Designing a nanobody against the YdhG-like domain-containing protein from Actinomycetota poses a mixed chemical problem. The site combines two exposed tyrosines, Y41 and Y66, with glycine-rich loops that offer few side chains to grip. Around them lie polar groups (S64, S88, H90) and the positive charges of K60, K86 and K116. A binder needs greasy or aromatic surface for the tyrosines, hydrogen bonds for the polar groups, and charges that suit the lysines. All structures and binding effects described here are computed, not measured in a laboratory.

Target sequence: MPRTVIDDYLDTVAPVPRATLEKLRQDLHSLLPGVEECISYGLPAFRHDGVVLAAFAAGKQFCSYYPMSGSVLSRIPEAERFEQTKGSLHFDHDRPLPKALVKKMVNERRRIELEKRAKRVKK

Starting nanobody sequence: EVQLVESGGGLVQPGGSLRLSCAASGRLSEDYAMGWFRQAPGQEREFVALIFLLTDYTDYSDSAKGRFTISRDNAKNTVYLQMNSLKPEDTGVYFCAAGSPGVDDVEYWGQGTQVTVSS

Modelled complex:
């Protein structure tokens, strides 16, 4: 497969979190066919129809998933068992996120974007 | 609880320089961006600059580009705004802020520090 900016990022990540984030990357492509890889805030990110829907990173203590909205995590009960901020969900370097949880986060983010688009069309 | 404390404001002549500091107390995760907004009398707060703590990615408003530089101290939870070539239009209260990628609302605000550029 062609090399992307996310490959460049992952090359800087230690092997254990790298494998964890590679699984997340693959799950995002499965959940978002045709999604574009990009960099947002210096982070590997995933863009669809001009909108960044997800990003992730490896930090020193944990990996982070960024839902790119302050309204996603509070609407997903399954996220409650993870350490989080309003805009990030933390997971261990060696514990990939369940795909079912990633699906819920992505779907909620997309639902929020569709609502915003509907409001703009109506005024 | 996170608190943001600004310092470095003051009175300066047009063309002069100031350096603002913002220290974060408490447990501010590296998942935050820190930055600056400003507010002139009778105006709404406007974005000036940000730095994302995990990646050191920076962004600037059009009015700040080329004149202002945001930076951070690696050893401390402190960000700086170096403001050069100051203009009367830069006068206002400068607020430190912290927030997350993709989150519209600022999560933490500082108290503000006055910057006055007077000819």

Residues are numbered sequentially along each chain, so nanobody numbers may differ from antibody schemes. In the starting model, binder D31 in CDR1 hydrogen-bonds to target S64, S88 and H90. F52, T55 and Y57 in CDR2 gather around target Y41, while P101 in CDR3 lies against Y41, Y66 and M68. This nanobody is the first baseline, and each candidate is compared with the baseline of its moment.

The first candidate carries A33L, in CDR1. A33 is a small residue with no steady contact to the target. Judged against the baseline, the A33L variant's predicted hold on the target is firmer. L33 now rests on target Y41, probably because its larger hydrophobic side chain reaches a ring that alanine does not. A33L is carried forward.

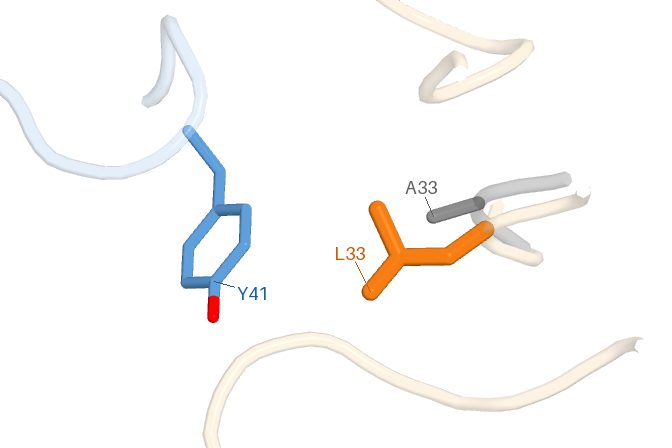
Close-up of A33L beside target Y41, with the old side chain gray, the new one orange and the target's residues blue. These views use one predicted model apiece and draw its polar contacts as dashes; the text follows the consensus of the predictions, so the two can differ.

The next substitution is T55H, in CDR2. T55 hydrogen-bonds to the backbone of target Y41 and touches G42 and L43. If T55H is made, binding is predicted to be comparable. H55 keeps only the contact with G42, which suggests that the threonine's hydrogen bond contributes little overall. The baseline stays.

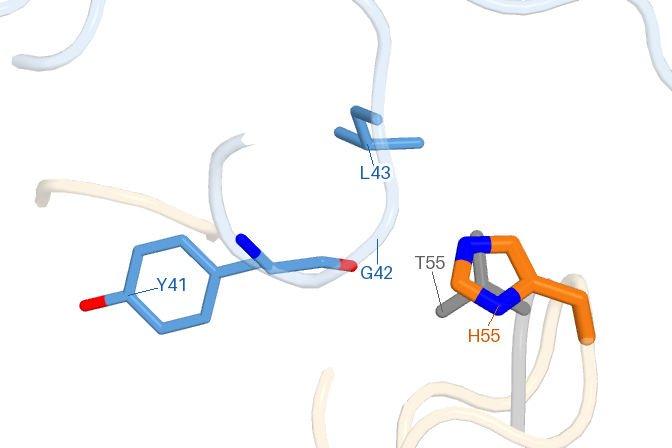
Close-up of T55H near target Y41, G42 and L43.

E30R reverses a charge in CDR1, where E30 hydrogen-bonds to the backbone of target K60. Engineered into the baseline, E30R is predicted to preserve binding. R30 has no steady contact with the target; a positive charge gains no obvious partner near K60, yet its loss of contact carries no visible penalty. The baseline is unchanged.

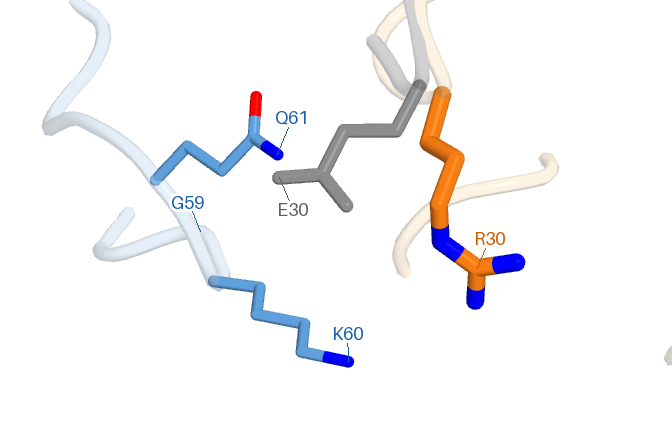
Close-up of E30R near target G59, K60 and Q61.

Another candidate combines S100D and E107Q, both in CDR3. S100 touches target G87, and E107 makes only slight contact with K86. The paired change is predicted to hurt binding. D100 gains hydrogen bonds to T85 and the backbone of G87, but Q107 has no steady contact, and P101 loses L43 and M68. Losing a negative charge near K86 may matter, though the pair cannot be separated. Neither substitution is kept.

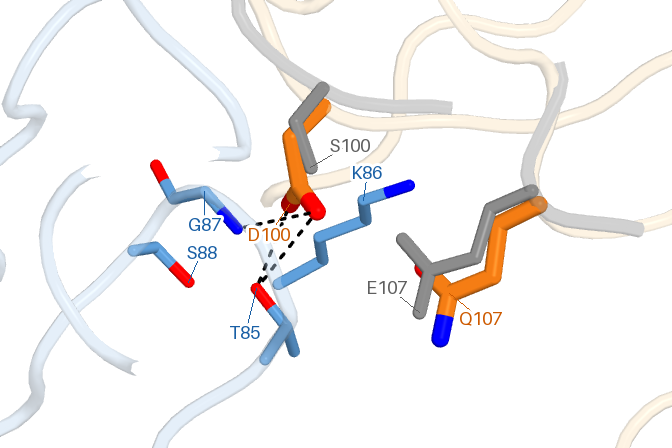
Close-up of S100D and E107Q near target T85, K86, G87 and S88.

L33M returns to the CDR1 position where leucine lies against target Y41. Introducing L33M into the binder leaves its predicted affinity for the target unchanged. M33 still covers Y41, and D31 also touches H90. Both side chains are hydrophobic and similar in size, which probably explains the match. The baseline keeps L33.

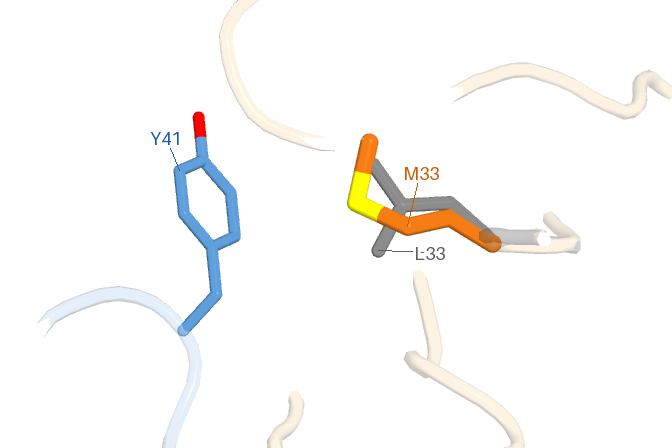
Close-up of L33M beside target Y41.

With S100V, a small polar residue in CDR3 that touches target G87 becomes a branched hydrophobic one. Judged against the baseline, the S100V variant's predicted hold on the target is neither firmer nor looser. V100 reaches Y66 as well as G87, but P101 loses L43 and M68, and V103 loses S69. The gain and the losses may offset each other. S100 remains.

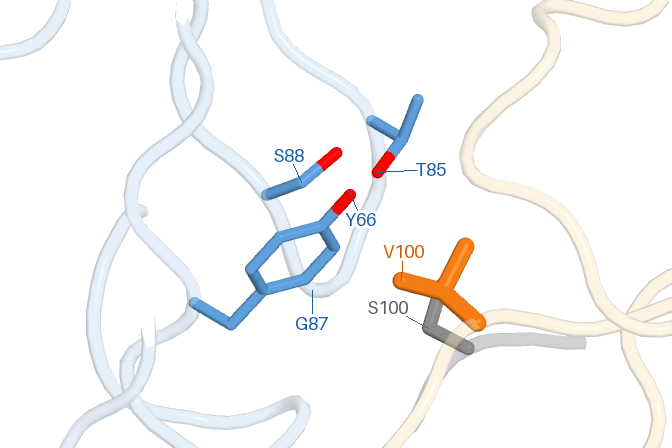
Close-up of S100V near target Y66, T85, G87 and S88.

G102D places an acid in CDR3 where glycine only grazes target Y41, M68 and S69. If G102D is made, predicted binding is comparable. D102 hydrogen-bonds to Y41 through both its side chain and its backbone, and it touches M68. These contacts look favorable, so they do not explain the lack of gain. G102 remains in the baseline.

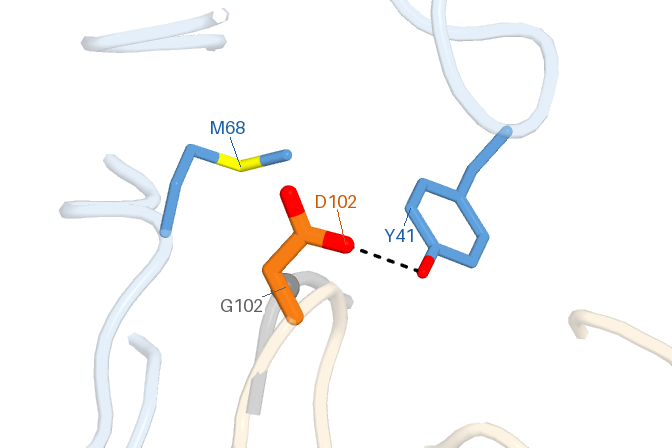
Close-up of G102D near target Y41 and M68.

The next candidate joins D31H in CDR1 with T55I in CDR2. D31 hydrogen-bonds to target S64, S88 and H90 and touches Y66; T55 bonds to the backbone of Y41 and touches G42 and L43. Engineered into the baseline, the pair is predicted to loosen binding. H31 keeps a hydrogen bond to S64 but loses those to S88 and H90, while I55 keeps its packing without the hydrogen bond. The thinner polar network at position 31 is a plausible cause, but the pair leaves the blame unassigned. Both original residues stay.

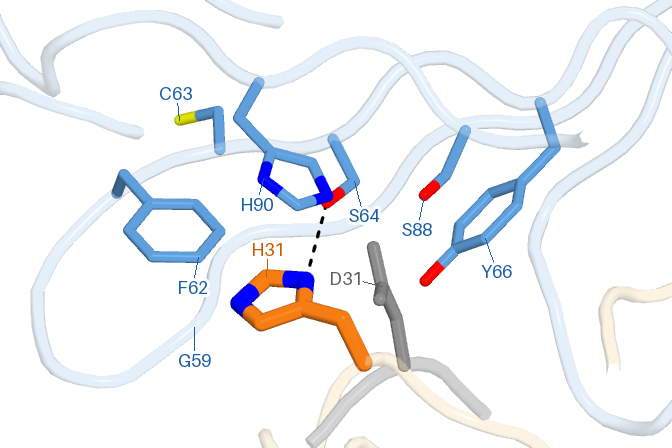
Close-up of D31H near target G59, F62, C63, S64, Y66, S88 and H90.

Y57I replaces an aromatic residue in CDR2 that lies against target Y41. The Y57I change is predicted to hurt binding. I57 still touches Y41, and nearby D31 and L50 even gain contacts, so the contact list alone does not show the loss. The likely reason is that isoleucine has no aromatic ring to set against the tyrosine. Y57 is retained.

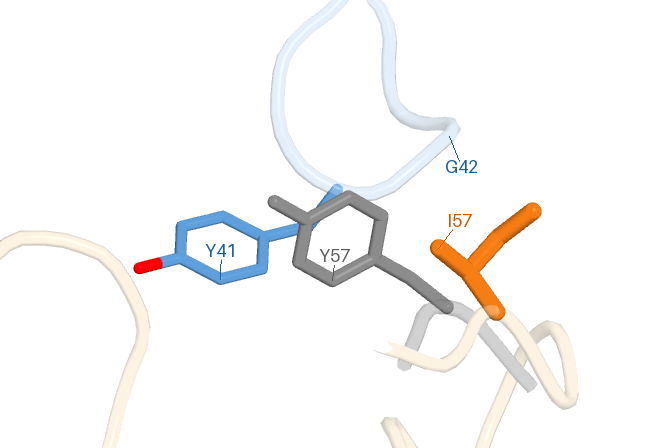
Close-up of Y57I near target Y41 and G42.

G102R puts a long, positively charged side chain at the CDR3 glycine that grazes target Y41, M68 and S69. Introducing G102R into the binder decreases its predicted affinity for the target. R102 settles on M68 but sits close to target R109 and K116, so repulsion between like charges is the probable cause. The baseline keeps G102.

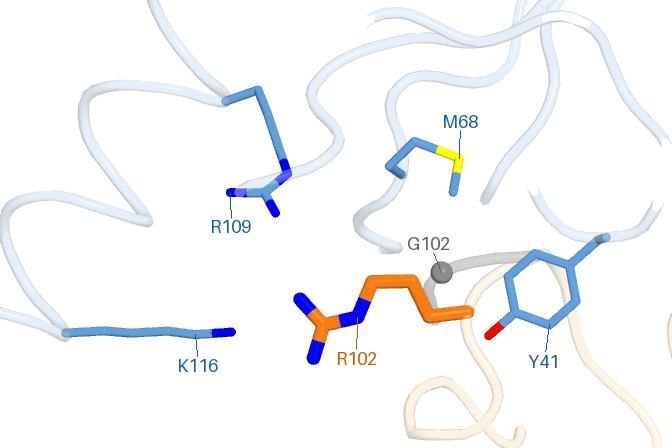
Close-up of G102R near target Y41, M68, R109 and K116.

T55G strips the side chain from the CDR2 residue that bonds to the backbone of target Y41 and touches G42 and L43. Judged against the baseline, the T55G variant's predicted hold is neither firmer nor looser. G55 makes only faint contact with the same three residues. As with T55H, losing the hydrogen bond has little apparent effect, which suggests a tolerant position. T55 is kept.

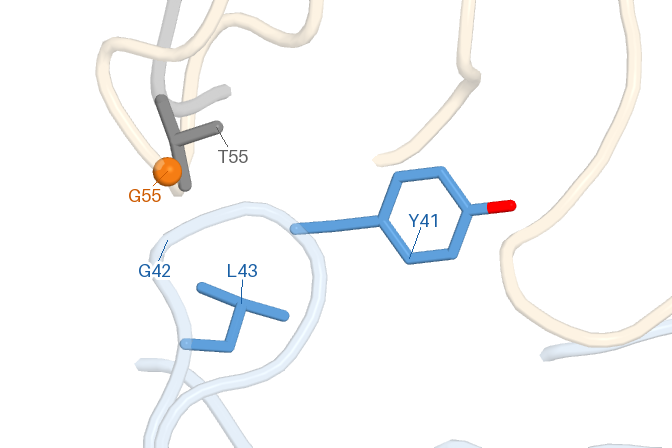
Close-up of T55G near target Y41, G42 and L43.

Y32S exchanges a large aromatic residue in CDR1, resting on target T85, for a small polar one. If Y32S is made, binding is predicted to be comparable. S32 has no steady contact, while D31 gains a hydrogen bond to Y66 and E30 touches F62. Those gains may compensate for the lost packing, including some lost by P101. Y32 stays in the baseline.

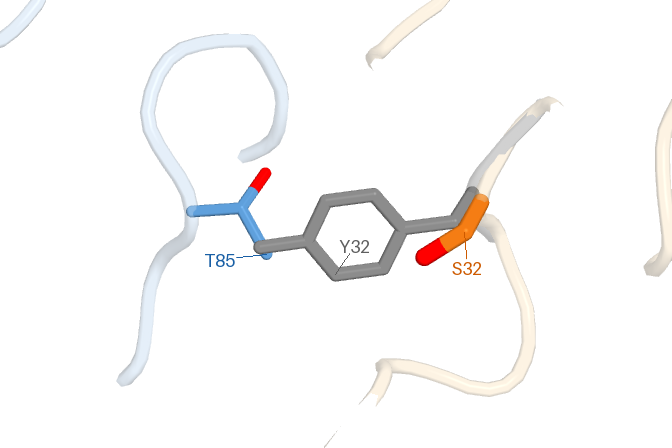
Close-up of Y32S near target T85.

A further pair combines F52M in CDR2 with S100A in CDR3. F52 packs against target Y41, L43 and Y66, while S100 touches G87. Engineered into the baseline, the pair is predicted to tighten binding. M52 keeps Y41 and L43 but gives up Y66; A100 keeps G87. D31 gains a backbone hydrogen bond to Y66, and Y32 gains one to T85. Both new side chains are hydrophobic and still fit their surroundings, but the credit cannot be divided. F52M and S100A are carried forward together.

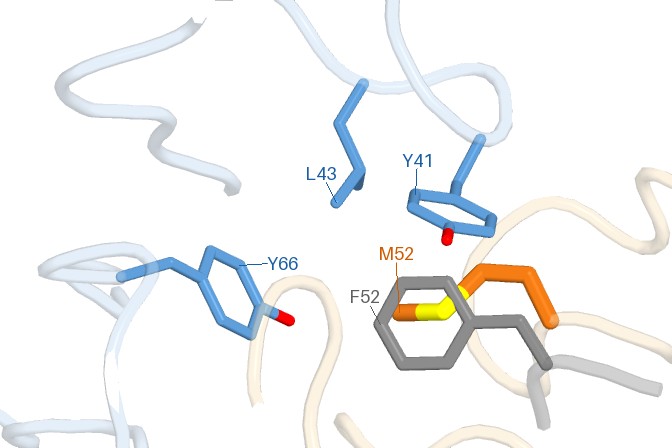
Close-up of F52M near target Y41, L43 and Y66.

Next come Y57F and G102D together. Y57 lies against target Y41 and G42, and G102 has only slight contact with Y41, M68 and S69. The paired change is predicted to hurt binding. F57 retains its contacts, and D102 touches S69 and hydrogen-bonds to the backbone of G70. However, Y32 loses its hydrogen bond to T85, and T55 loses its bond to Y41. These losses may contribute, but neither substitution can be singled out. The baseline remains.

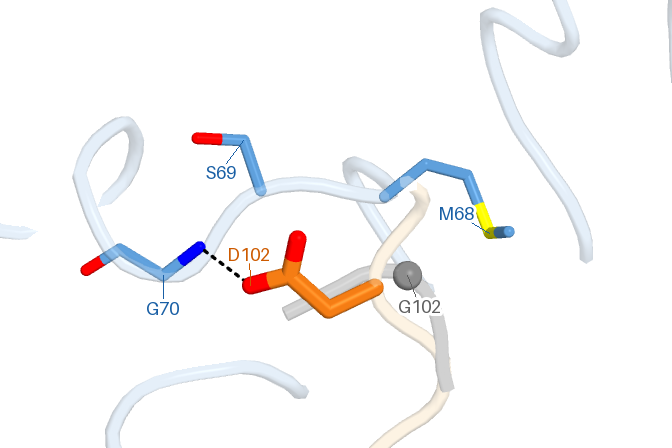
Close-up of G102D near target M68, S69 and G70.

Y32L revisits the CDR1 tyrosine, which now both packs against target T85 and hydrogen-bonds to it. Introducing Y32L into the binder increases its predicted affinity for the target. L32 gives up the hydrogen bond but still covers T85, and E30 gains a hydrogen bond to the backbone of Q61. A compact hydrophobic side chain appears to suit this spot. Y32L is carried forward.

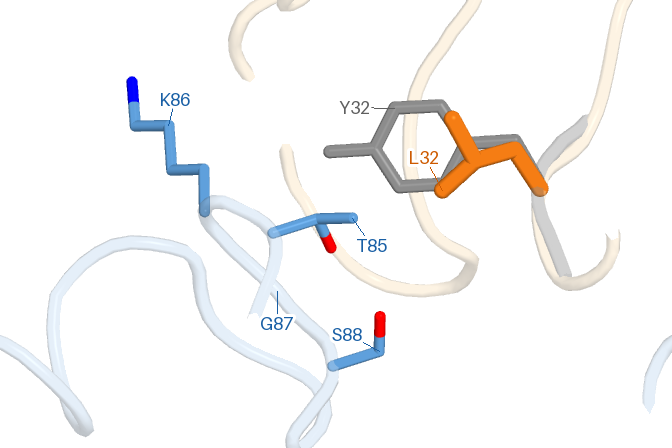
Close-up of Y32L near target T85, K86, G87 and S88.

V103G removes a CDR3 side chain that rests on target G70. Judged against the baseline, the V103G variant's predicted hold is neither firmer nor looser. G103 only skims M68 and S69, but A100 now touches Y66, D105 touches K86 and E107 hydrogen-bonds to T85. These neighboring contacts may make up for the lost valine. V103 stays.

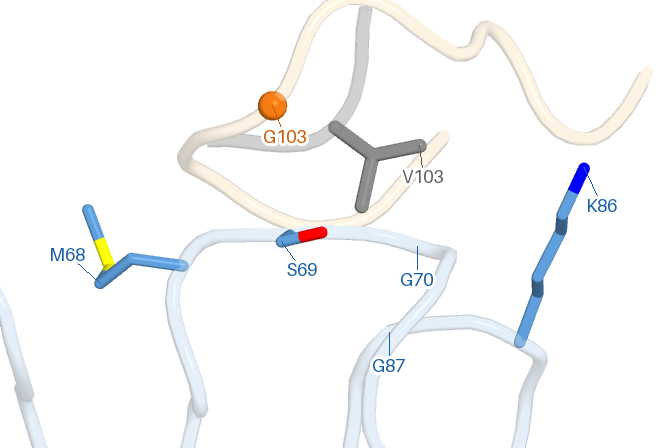
Close-up of V103G near target M68, S69, G70, K86 and G87.

The last candidate pairs Y57F with V103S. Y57 packs against target Y41, and V103 against G70. If both are made, binding is predicted to be comparable. F57 still covers Y41, consistent with a role for the ring, while S103 has only light contact with S69 and G70. E107 gains hydrogen bonds to T85 and the backbone of G87, but E30 loses contacts. The baseline is left as it stands.

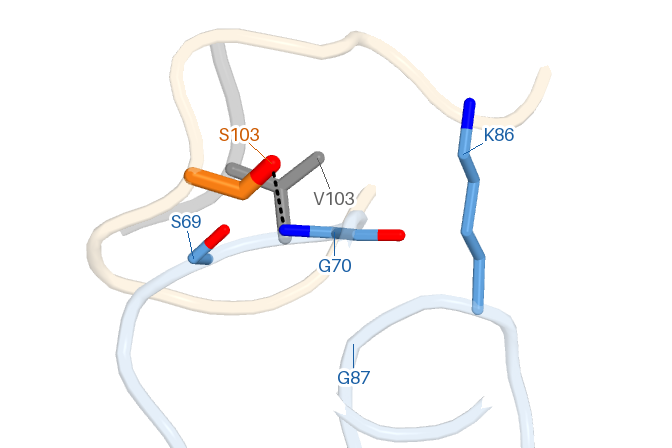
Close-up of V103S near target S69, G70, K86 and G87.

The overall best is therefore the starting nanobody with A33L, F52M, S100A and Y32L, and its predicted improvement over the start is large.

Final nanobody sequence: EVQLVESGGGLVQPGGSLRLSCAASGRLSEDLLMGWFRQAPGQEREFVALIMLLTDYTDYSDSAKGRFTISRDNAKNTVYLQMNSLKPEDTGVYFCAAGAPGVDDVEYWGQGTQVTVSS

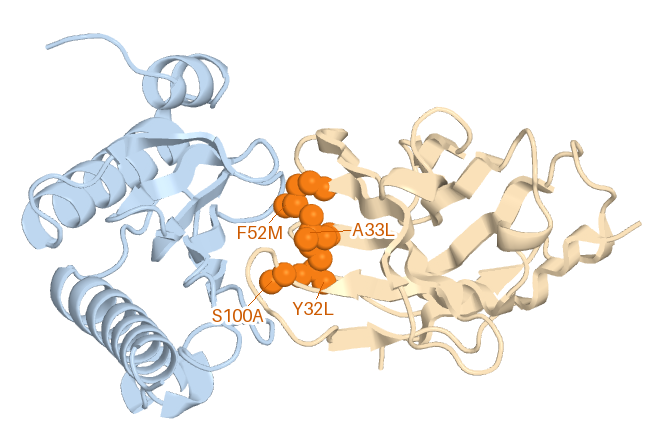
The whole final complex, with the target pale blue, the binder pale orange and the side chains that differ from the start shown as orange spheres.

For this target, the predictions favor a hydrophobic cover over Y41. At position 33, leucine or methionine serves better than alanine. Position 57 seems to want an aromatic ring: isoleucine is predicted to weaken binding, while phenylalanine is tolerated alongside V103S, though not alongside G102D. Methionine at 52 and alanine at 100 are favored as a pair, with their separate effects unknown. Leucine is the favored choice at 32, over T85.

D31 anchors the polar side of the modelled interface, bonding to S64, S88 and H90. Keeping this acid is prudent, although its replacement was tested only together with T55I. In the final model, D105 forms a salt bridge with K86 and E107 bonds to that lysine's backbone, so negative charge looks sensible there too; the only test of E107 also changed S100.

Positive charge at 102 is best avoided, given nearby R109 and K116, and aspartate there brings no predicted gain. Positions 30, 55 and 103 tolerate the single changes tried, which makes them weaker levers. The broader lesson is that a new contact is not a gain in itself: several candidates add hydrogen bonds without any predicted improvement.